Designing a nanobody against a RelE/ParE family toxin

The surface this nanobody covers is mostly helical, with a short strand at one edge and a loop at another. It belongs to a RelE/ParE family toxin from a type II toxin-antitoxin system of Burkholderiales.

Target sequence, possibly one domain of the protein: MSIKPMEGIWEVLLTETAEQDYIDIIRWTVQNFGEHQAKTYSLTLNLALATLEKSPNIIGAKQREELGARIYTLHVVRNGKKGRHIIVFCASERNTIEVLRLLHDSMDFESHL

Starting nanobody: QVQLQESGGGLEQPGGSLRLSCATSGVILSEINIGWYRQAPGKQRELVATFLPVNIKDYADFVEGRFTISRDNAKNTVYLQMNGLRPEDTAVYYCHALRLADDTDDVLEYWGQGTQVTVSS

Numbering runs sequentially along each chain, without an antibody scheme. Every structure and effect here is computed rather than measured, with outcomes drawn from comparing predicted interfaces.

At the start, the binder's CDR1 loop meets target Ser42, Leu43, Asn46, Leu47 and Glu53. CDR2 lies against the target's strand and the helix carrying Glu19 and Tyr22, while CDR3 runs from target His36, Lys39 and Thr40 across to Arg78. Each trial makes its substitutions in the current lead, initially this starting design, and is compared with it.

1. What happens to predicted affinity when V54M is introduced into the binder? It falls. Val54 in CDR2 rests against target Val12, Leu14 and Leu49, but the methionine variant cannot be placed with confidence. Both side chains are hydrophobic, so the longer one may simply fit this patch less well. Valine stays.

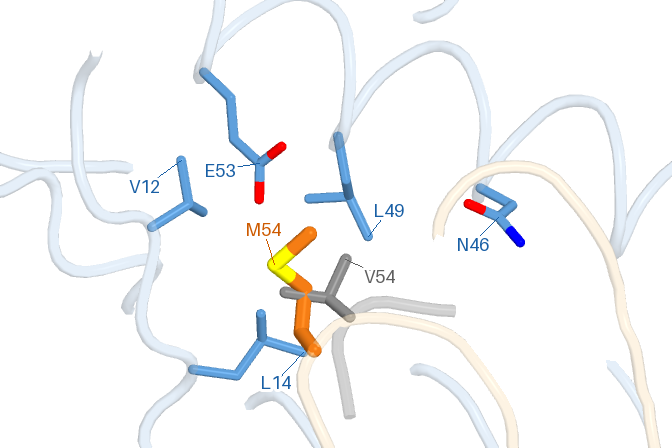
V54M near target Val12, Leu14 and Leu49, with the old side chain gray, the new one orange and target residues blue. The close-ups each come from a single predicted structure, whose polar contacts are dashed; a bond that most other predictions lack is treated as absent in the text.

2. Is the P53D variant predicted to be better, worse or tied? Better, and it becomes the current lead. Asp53 in CDR2 touches target Tyr22 and Asn46 just as proline does. Around it, binder Leu52 gains backbone hydrogen bonds to both, and Asn55 meets target Glu19. Binder Val54 loses target Val12 and Leu14, and binder Val107 loses His36. Removing proline's rigid ring plausibly lets the loop settle differently.

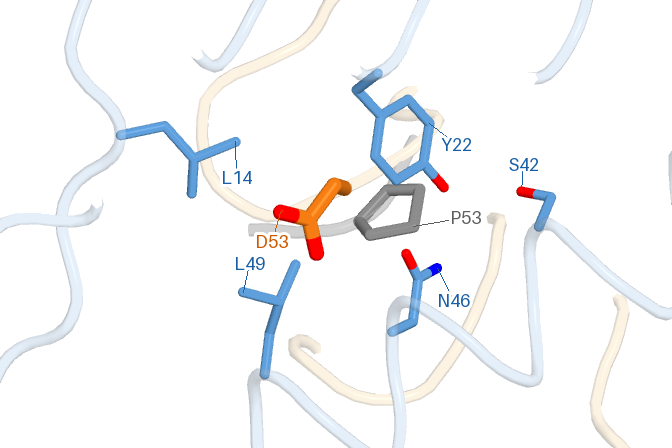
P53D beside target Tyr22 and Asn46.

3. Should we expect L100Q with V107I to change binding? Yes, it is predicted to become far worse. In CDR3, Leu100 lies against target Thr40, Leu43, Leu47 and Arg78, and Val107 shares Thr40 and Leu43. The variant has no reliable placement. A polar glutamine may suit this largely nonpolar contact poorly, or isoleucine may crowd it, but the pair cannot be separated. Neither is kept.

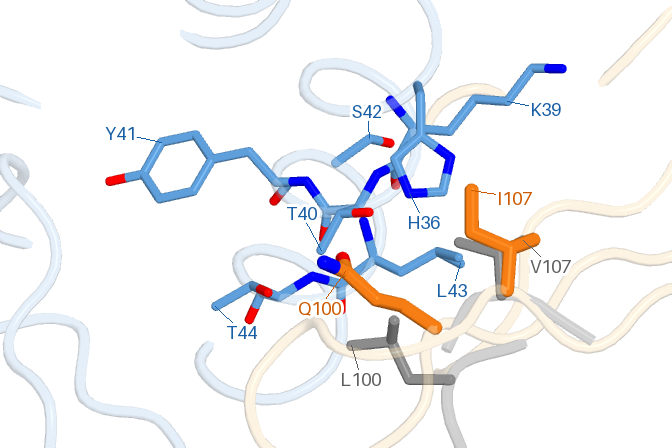
L100Q and V107I laid onto the earlier design's pose, near target Lys39, Thr40 and Leu43.

4. Is there reason to worry about N55I with D103G? Yes, predicted binding worsens sharply, and both are dropped. Asn55 in CDR2 sits against target Glu19, whereas Asp103 in CDR3 only grazes Asn79. With both replaced, the model is unsure where the binder sits. Isoleucine removes a polar group beside a charge and glycine loosens a loop, so either could contribute.

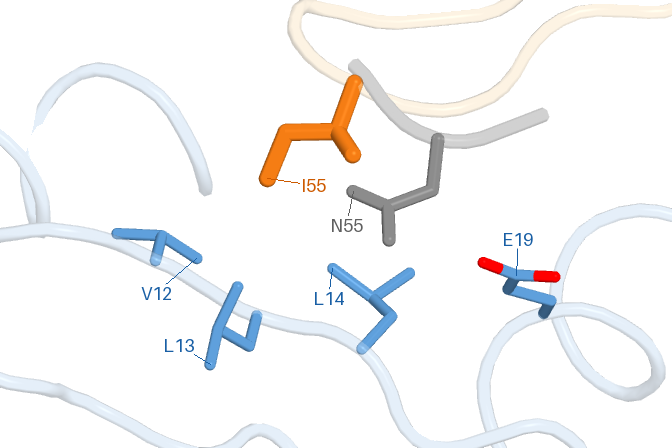
N55I near target Leu13, Leu14 and Glu19.

5. Does I28V leave predicted binding intact? Yes, essentially untouched. Neither residue at this CDR1 position keeps steady contact with the target, which probably explains why trimming it matters little. Elsewhere, binder Asn33 loses its hydrogen bond to target Ser42 and binder Leu52 its packing on Tyr22, at no evident cost. The current lead keeps Ile28.

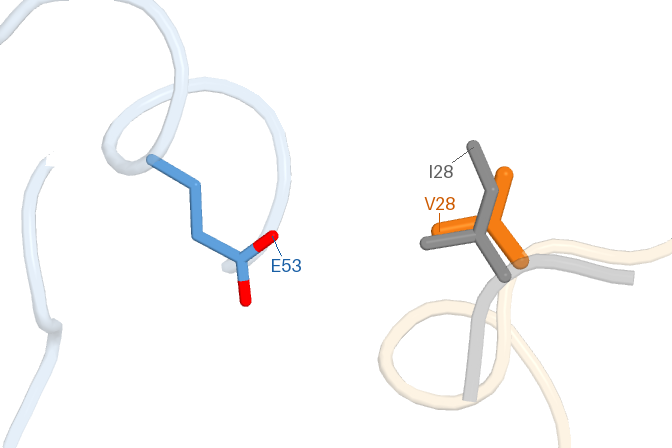
I28V with target Glu53.

6. Is the S30K variant predicted to out-bind the current lead? No, it falls far short. Ser30 in CDR1 forms a hydrogen bond to target Glu53, and the lysine variant yields no trustworthy complex. Lysine looks like a natural partner for glutamate, but it may be too long for a spacing that suits a small hydroxyl. Serine stays.

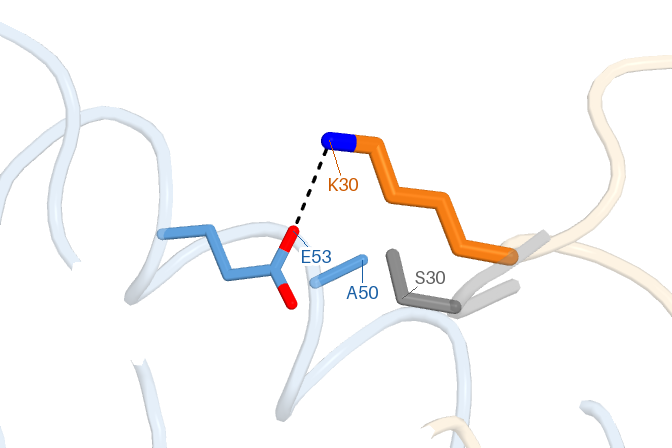
S30K beside target Ala50 and Glu53.

7. What does D102L do to predicted affinity? It lowers it. Asp102 in CDR3 makes a backbone hydrogen bond to target Arg78, and with leucine the binder's position becomes uncertain. Leucine has the same backbone groups, so the effect may be indirect: a short polar side chain could help shape the turn that presents them. The substitution is set aside.

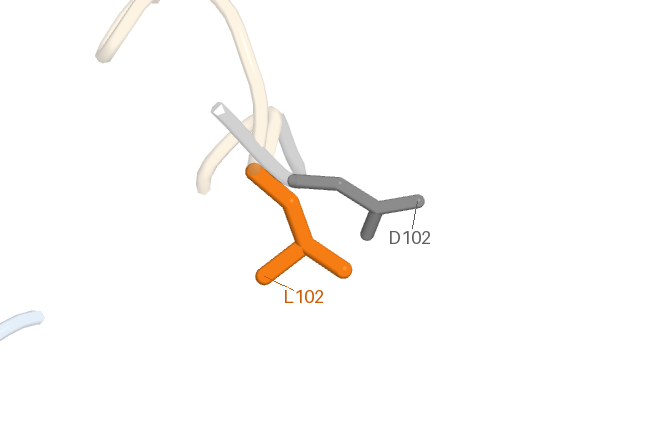
D102L, with no target residue close enough to be drawn.

8. Would the model call L52T better, worse or a tie? Worse, by a wide margin. Leu52 in CDR2 leans on target Tyr22 and makes backbone hydrogen bonds to Tyr22 and Asn46. No dependable arrangement emerges with threonine, which is shorter, more polar and branched next to the backbone. Leucine's shape probably suits the aromatic ring, and it is retained.

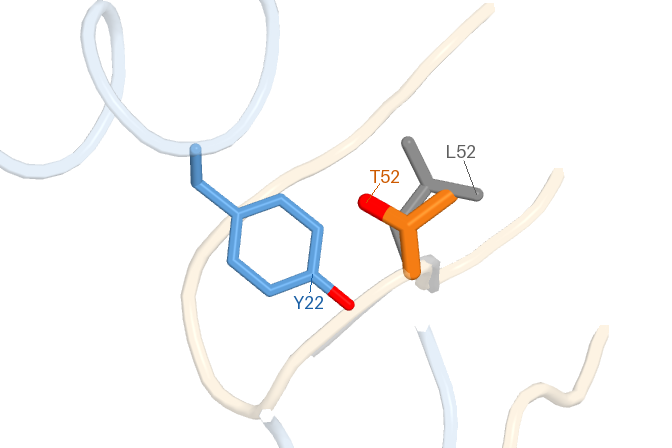
L52T beside target Tyr22.

9. Should L52K with I56F leave predicted binding intact, or change it? Change it, much for the worse. Both sit in CDR2, where Leu52 meets target Tyr22 and Ile56 covers Leu14, Glu19, Tyr22 and Ile23. The variant cannot be docked convincingly. A new charge or a bulky ring could each disrupt this close packing, and neither is carried forward.

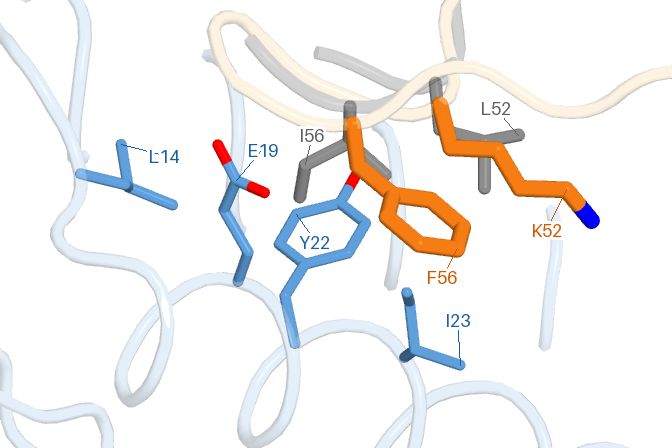
L52K and I56F laid onto the earlier design's pose, near target Leu14, Glu19, Tyr22 and Ile23.

10. Might D103G with T104F harm binding? Yes, it is predicted to worsen. In CDR3, Asp103 brushes target Asn79 and Thr104 makes a backbone hydrogen bond to Arg78. The variant's placement is doubtful. Added flexibility or aromatic bulk might distort the loop around the arginine, though the trial cannot say which. Both are discarded.

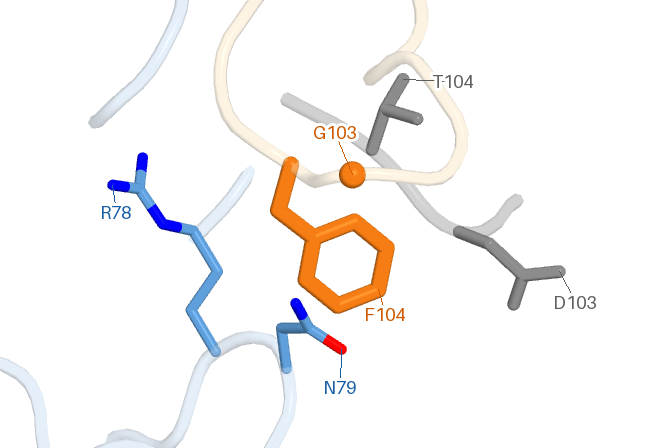
T104F and D103G near target Arg78 and Asn79.

11. Does predicted binding survive L52I with N55L? No, it is badly impaired. These CDR2 substitutions alter the contacts of Leu52 with target Tyr22 and of Asn55 with Glu19, and leave no credible bound model. Isoleucine moves leucine's branch toward the backbone, while leucine at 55 removes a polar amide. Either may be responsible, and the current lead stands.

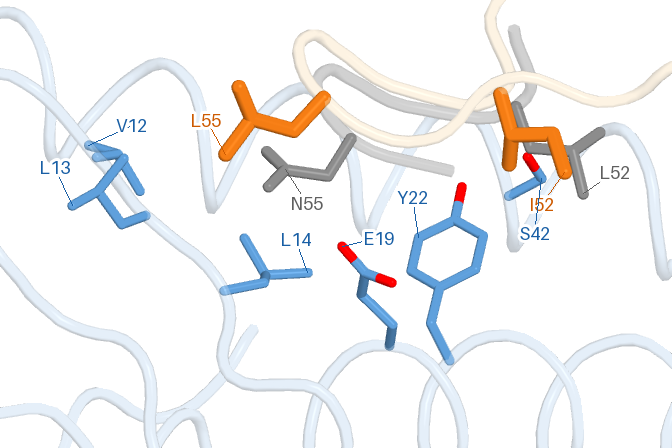
L52I and N55L near target Leu14, Glu19 and Tyr22.

12. Can N55I alone beat the current lead in predicted binding? No, it falls well short and is dropped. Replacing Asn55, the CDR2 neighbor of target Glu19, again leaves the complex unresolved. This substitution is therefore enough to account for trial 4 without D103G. Asparagine can donate hydrogen bonds and adopt tight turn conformations, and the site may need either ability.

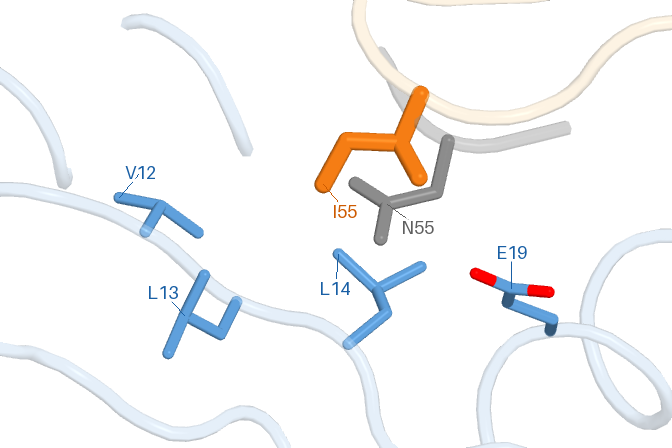
N55I near target Val12, Leu13, Leu14 and Glu19.

13. What happens to predicted affinity with N55D and D102E? It falls steeply. In the current lead, Asn55 meets target Glu19 and the backbone of Asp102 bonds to Arg78, but the variant finds no convincing fit. Aspartate at 55 could repel Glu19, and the longer glutamate could upset the CDR3 turn. Their effects cannot be told apart, and neither is kept.

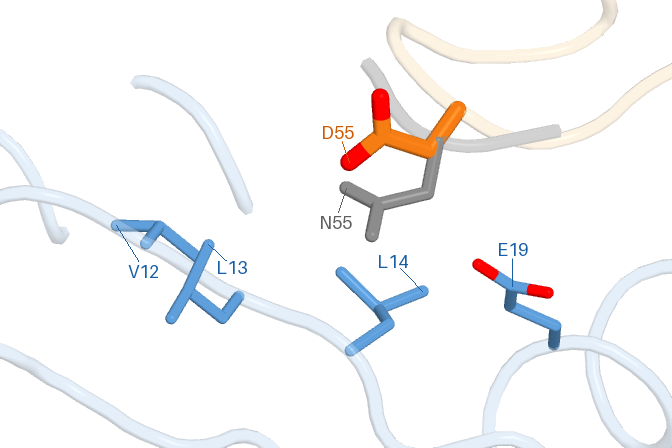
N55D near target Leu14 and Glu19.

14. Is D53A modelled as better, worse or tied? Better, so it becomes the current lead. Ala53 in CDR2 still touches target Tyr22 but no longer Asn46. Binder Asn33 gains a hydrogen bond to Asn46 while losing one to Ser42, and binder Val54 meets target Leu49. Binder Leu52 and Asn55 lose packing on Tyr22 and Glu19, respectively. The benefit of trial 2 thus seems to come from removing proline, with a small neutral residue fitting better than a charged one.

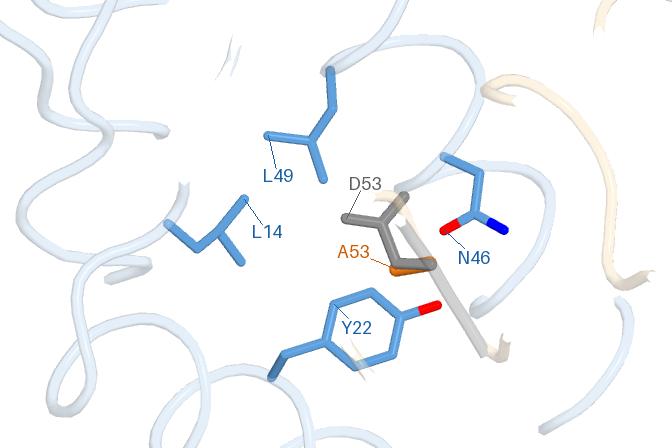
D53A beside target Tyr22, Asn46 and Leu49.

15. Should we expect I56V to change binding? Yes, for the better in the prediction, and it is carried forward. Ile56 in CDR2 contacts target Leu14, Glu19 and Tyr22, whereas valine exchanges Leu14 for Ile23. Binder Val107 also gains target Thr40, and binder Val54 loses Leu49. The smaller hydrophobic side chain may sit more comfortably against the helix.

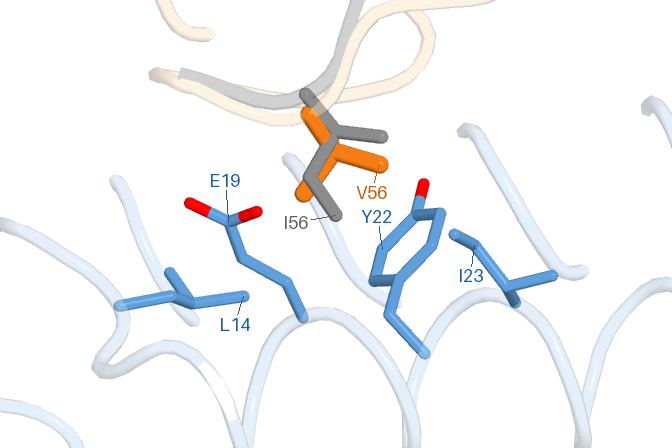
I56V among target Leu14, Glu19, Tyr22 and Ile23.

16. Is V56N a cause for concern? Yes, binding is predicted to be far worse, so valine stays. Asn56 forms a hydrogen bond to target Glu19 and touches Leu14, but gives up valine's packing on Tyr22 and Ile23. Binder Leu52 loses its backbone bond to target Asn46, and binder Asn55 loses its packing and hydrogen bond with target Leu14. The new bond apparently cannot repay these losses, even with binder Leu52 and Val54 picking up target Ile23 and Leu49.

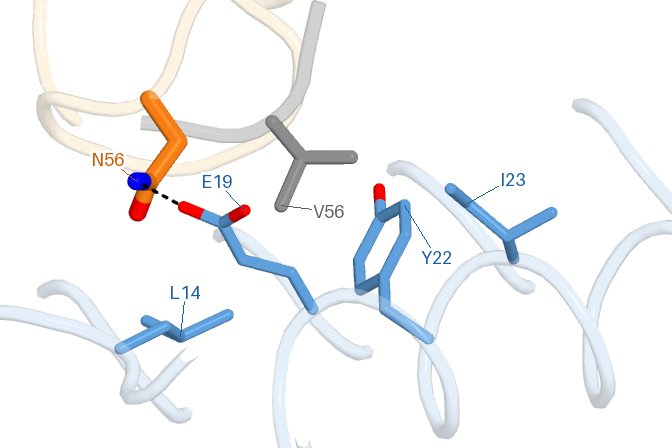
V56N among target Leu14, Glu19, Tyr22 and Ile23.

17. Does N33Q with D102N leave predicted binding intact? Yes, and it improves it, making this the current lead. In CDR1, Gln33 keeps asparagine's hydrogen bond to target Ser42 and contact with Leu43. It drops the bond to Asn46, which the backbone of binder Ile32 now engages. In CDR3, Asp102 has only been skimming target Arg78 and Asn79, while Asn102 makes a backbone hydrogen bond to Arg78. Either substitution, or both, could explain the gain.

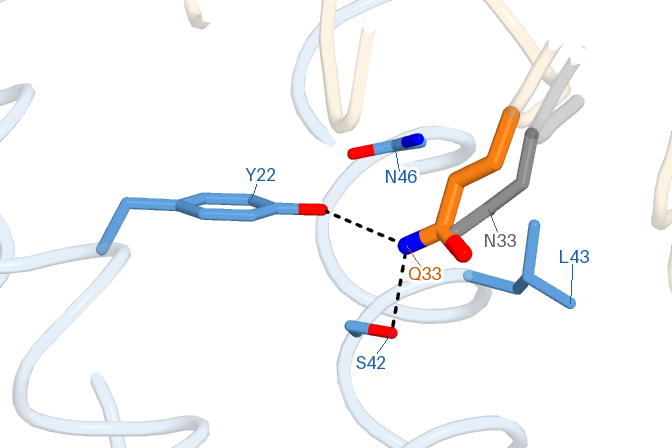
N33Q near target Ser42, Leu43 and Asn46.

18. Is the V107L variant expected to out-bind the current lead? No, it ties. Val107 in CDR3 spans target His36, Lys39, Thr40 and Leu43, while leucine keeps only His36 and Lys39. The contacts do not explain why this loss costs so little. Valine is retained.

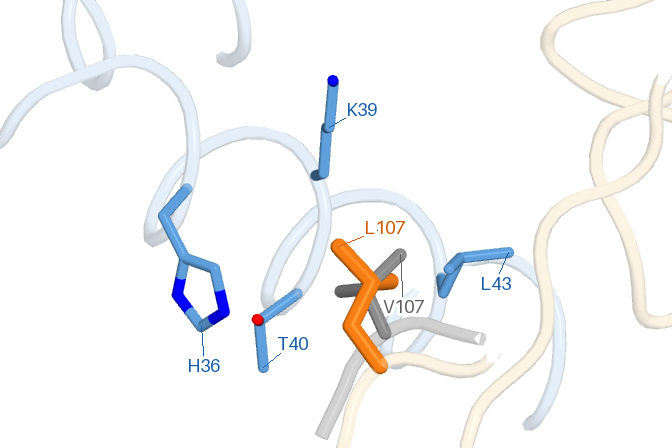
V107L beside target His36, Lys39, Thr40 and Leu43.

19. What happens to predicted affinity when D103V is introduced? It holds steady. Asp103 in CDR3 has only glancing contact with target Arg78 and Asn79, and Val103 makes a backbone hydrogen bond to Asn79 without a clear benefit. This side chain probably lies at the fringe of the interface. Aspartate stays.

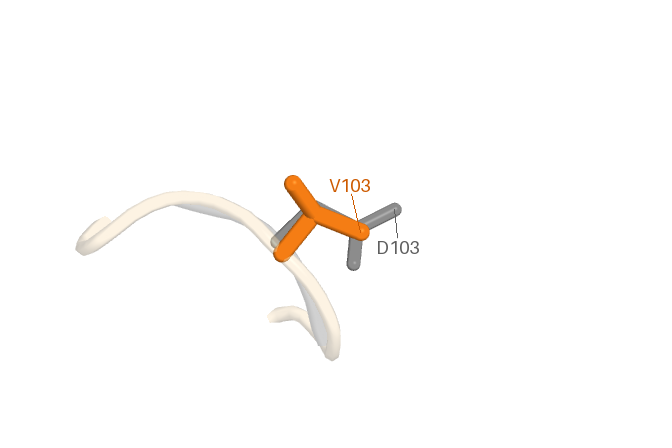
D103V, with no target residue near enough to be drawn.

The best design overall comes from trial 17 and differs from the start by N33Q, P53A, I56V and D102N. It is predicted to bind far better, with a confidently modelled interface.

Final nanobody: QVQLQESGGGLEQPGGSLRLSCATSGVILSEIQIGWYRQAPGKQRELVATFLAVNVKDYADFVEGRFTISRDNAKNTVYLQMNGLRPEDTAVYYCHALRLANDTDDVLEYWGQGTQVTVSS

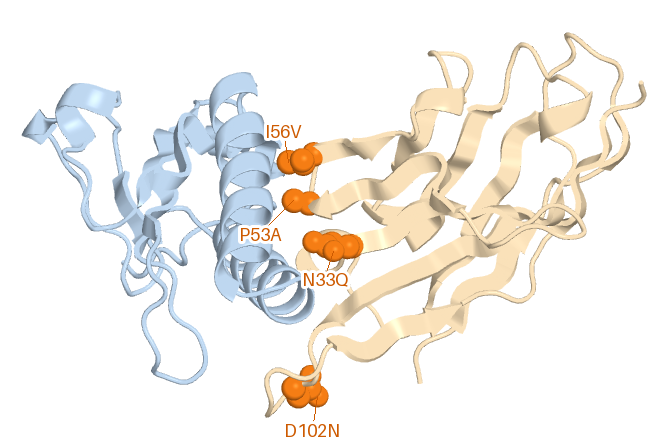
The whole final complex, with the target pale blue, the binder pale orange and side chains that differ from the start as orange spheres.

The predictions favor a compact, closely fitted CDR2. Binder Leu52 and a small neutral Ala53 sit against target Tyr22, and hydrophobic Val56 covers Tyr22 and Ile23. Asn55 supplies an amide for hydrogen bonds to target Glu19 and the Leu14 backbone. In CDR1, they favor a small hydroxyl at binder position 30 for target Glu53, and an amide at 33 for Ser42.

In CDR3, the favored design lays nonpolar Leu98, Leu100 and Val107 over target Lys39, Thr40 and Leu43. It holds target Arg78 through the backbones of Ala101, Asn102 and Thr104 and a salt bridge from Asp105. Binder positions 28, 103 and 107 tolerate the single substitutions tried, without gain.

The predictions argue against lysine at binder position 30, proline at 53, methionine at 54, isoleucine at 55, asparagine at 56 and leucine at 102. Every variant replacing Leu52 or Asn55 also fares much worse, though most carry another substitution. Overall, this target appears to favor modest side chains that preserve hydrophobic packing and keep the binder's backbone within hydrogen-bonding reach of its Tyr22, Asn46 and Arg78.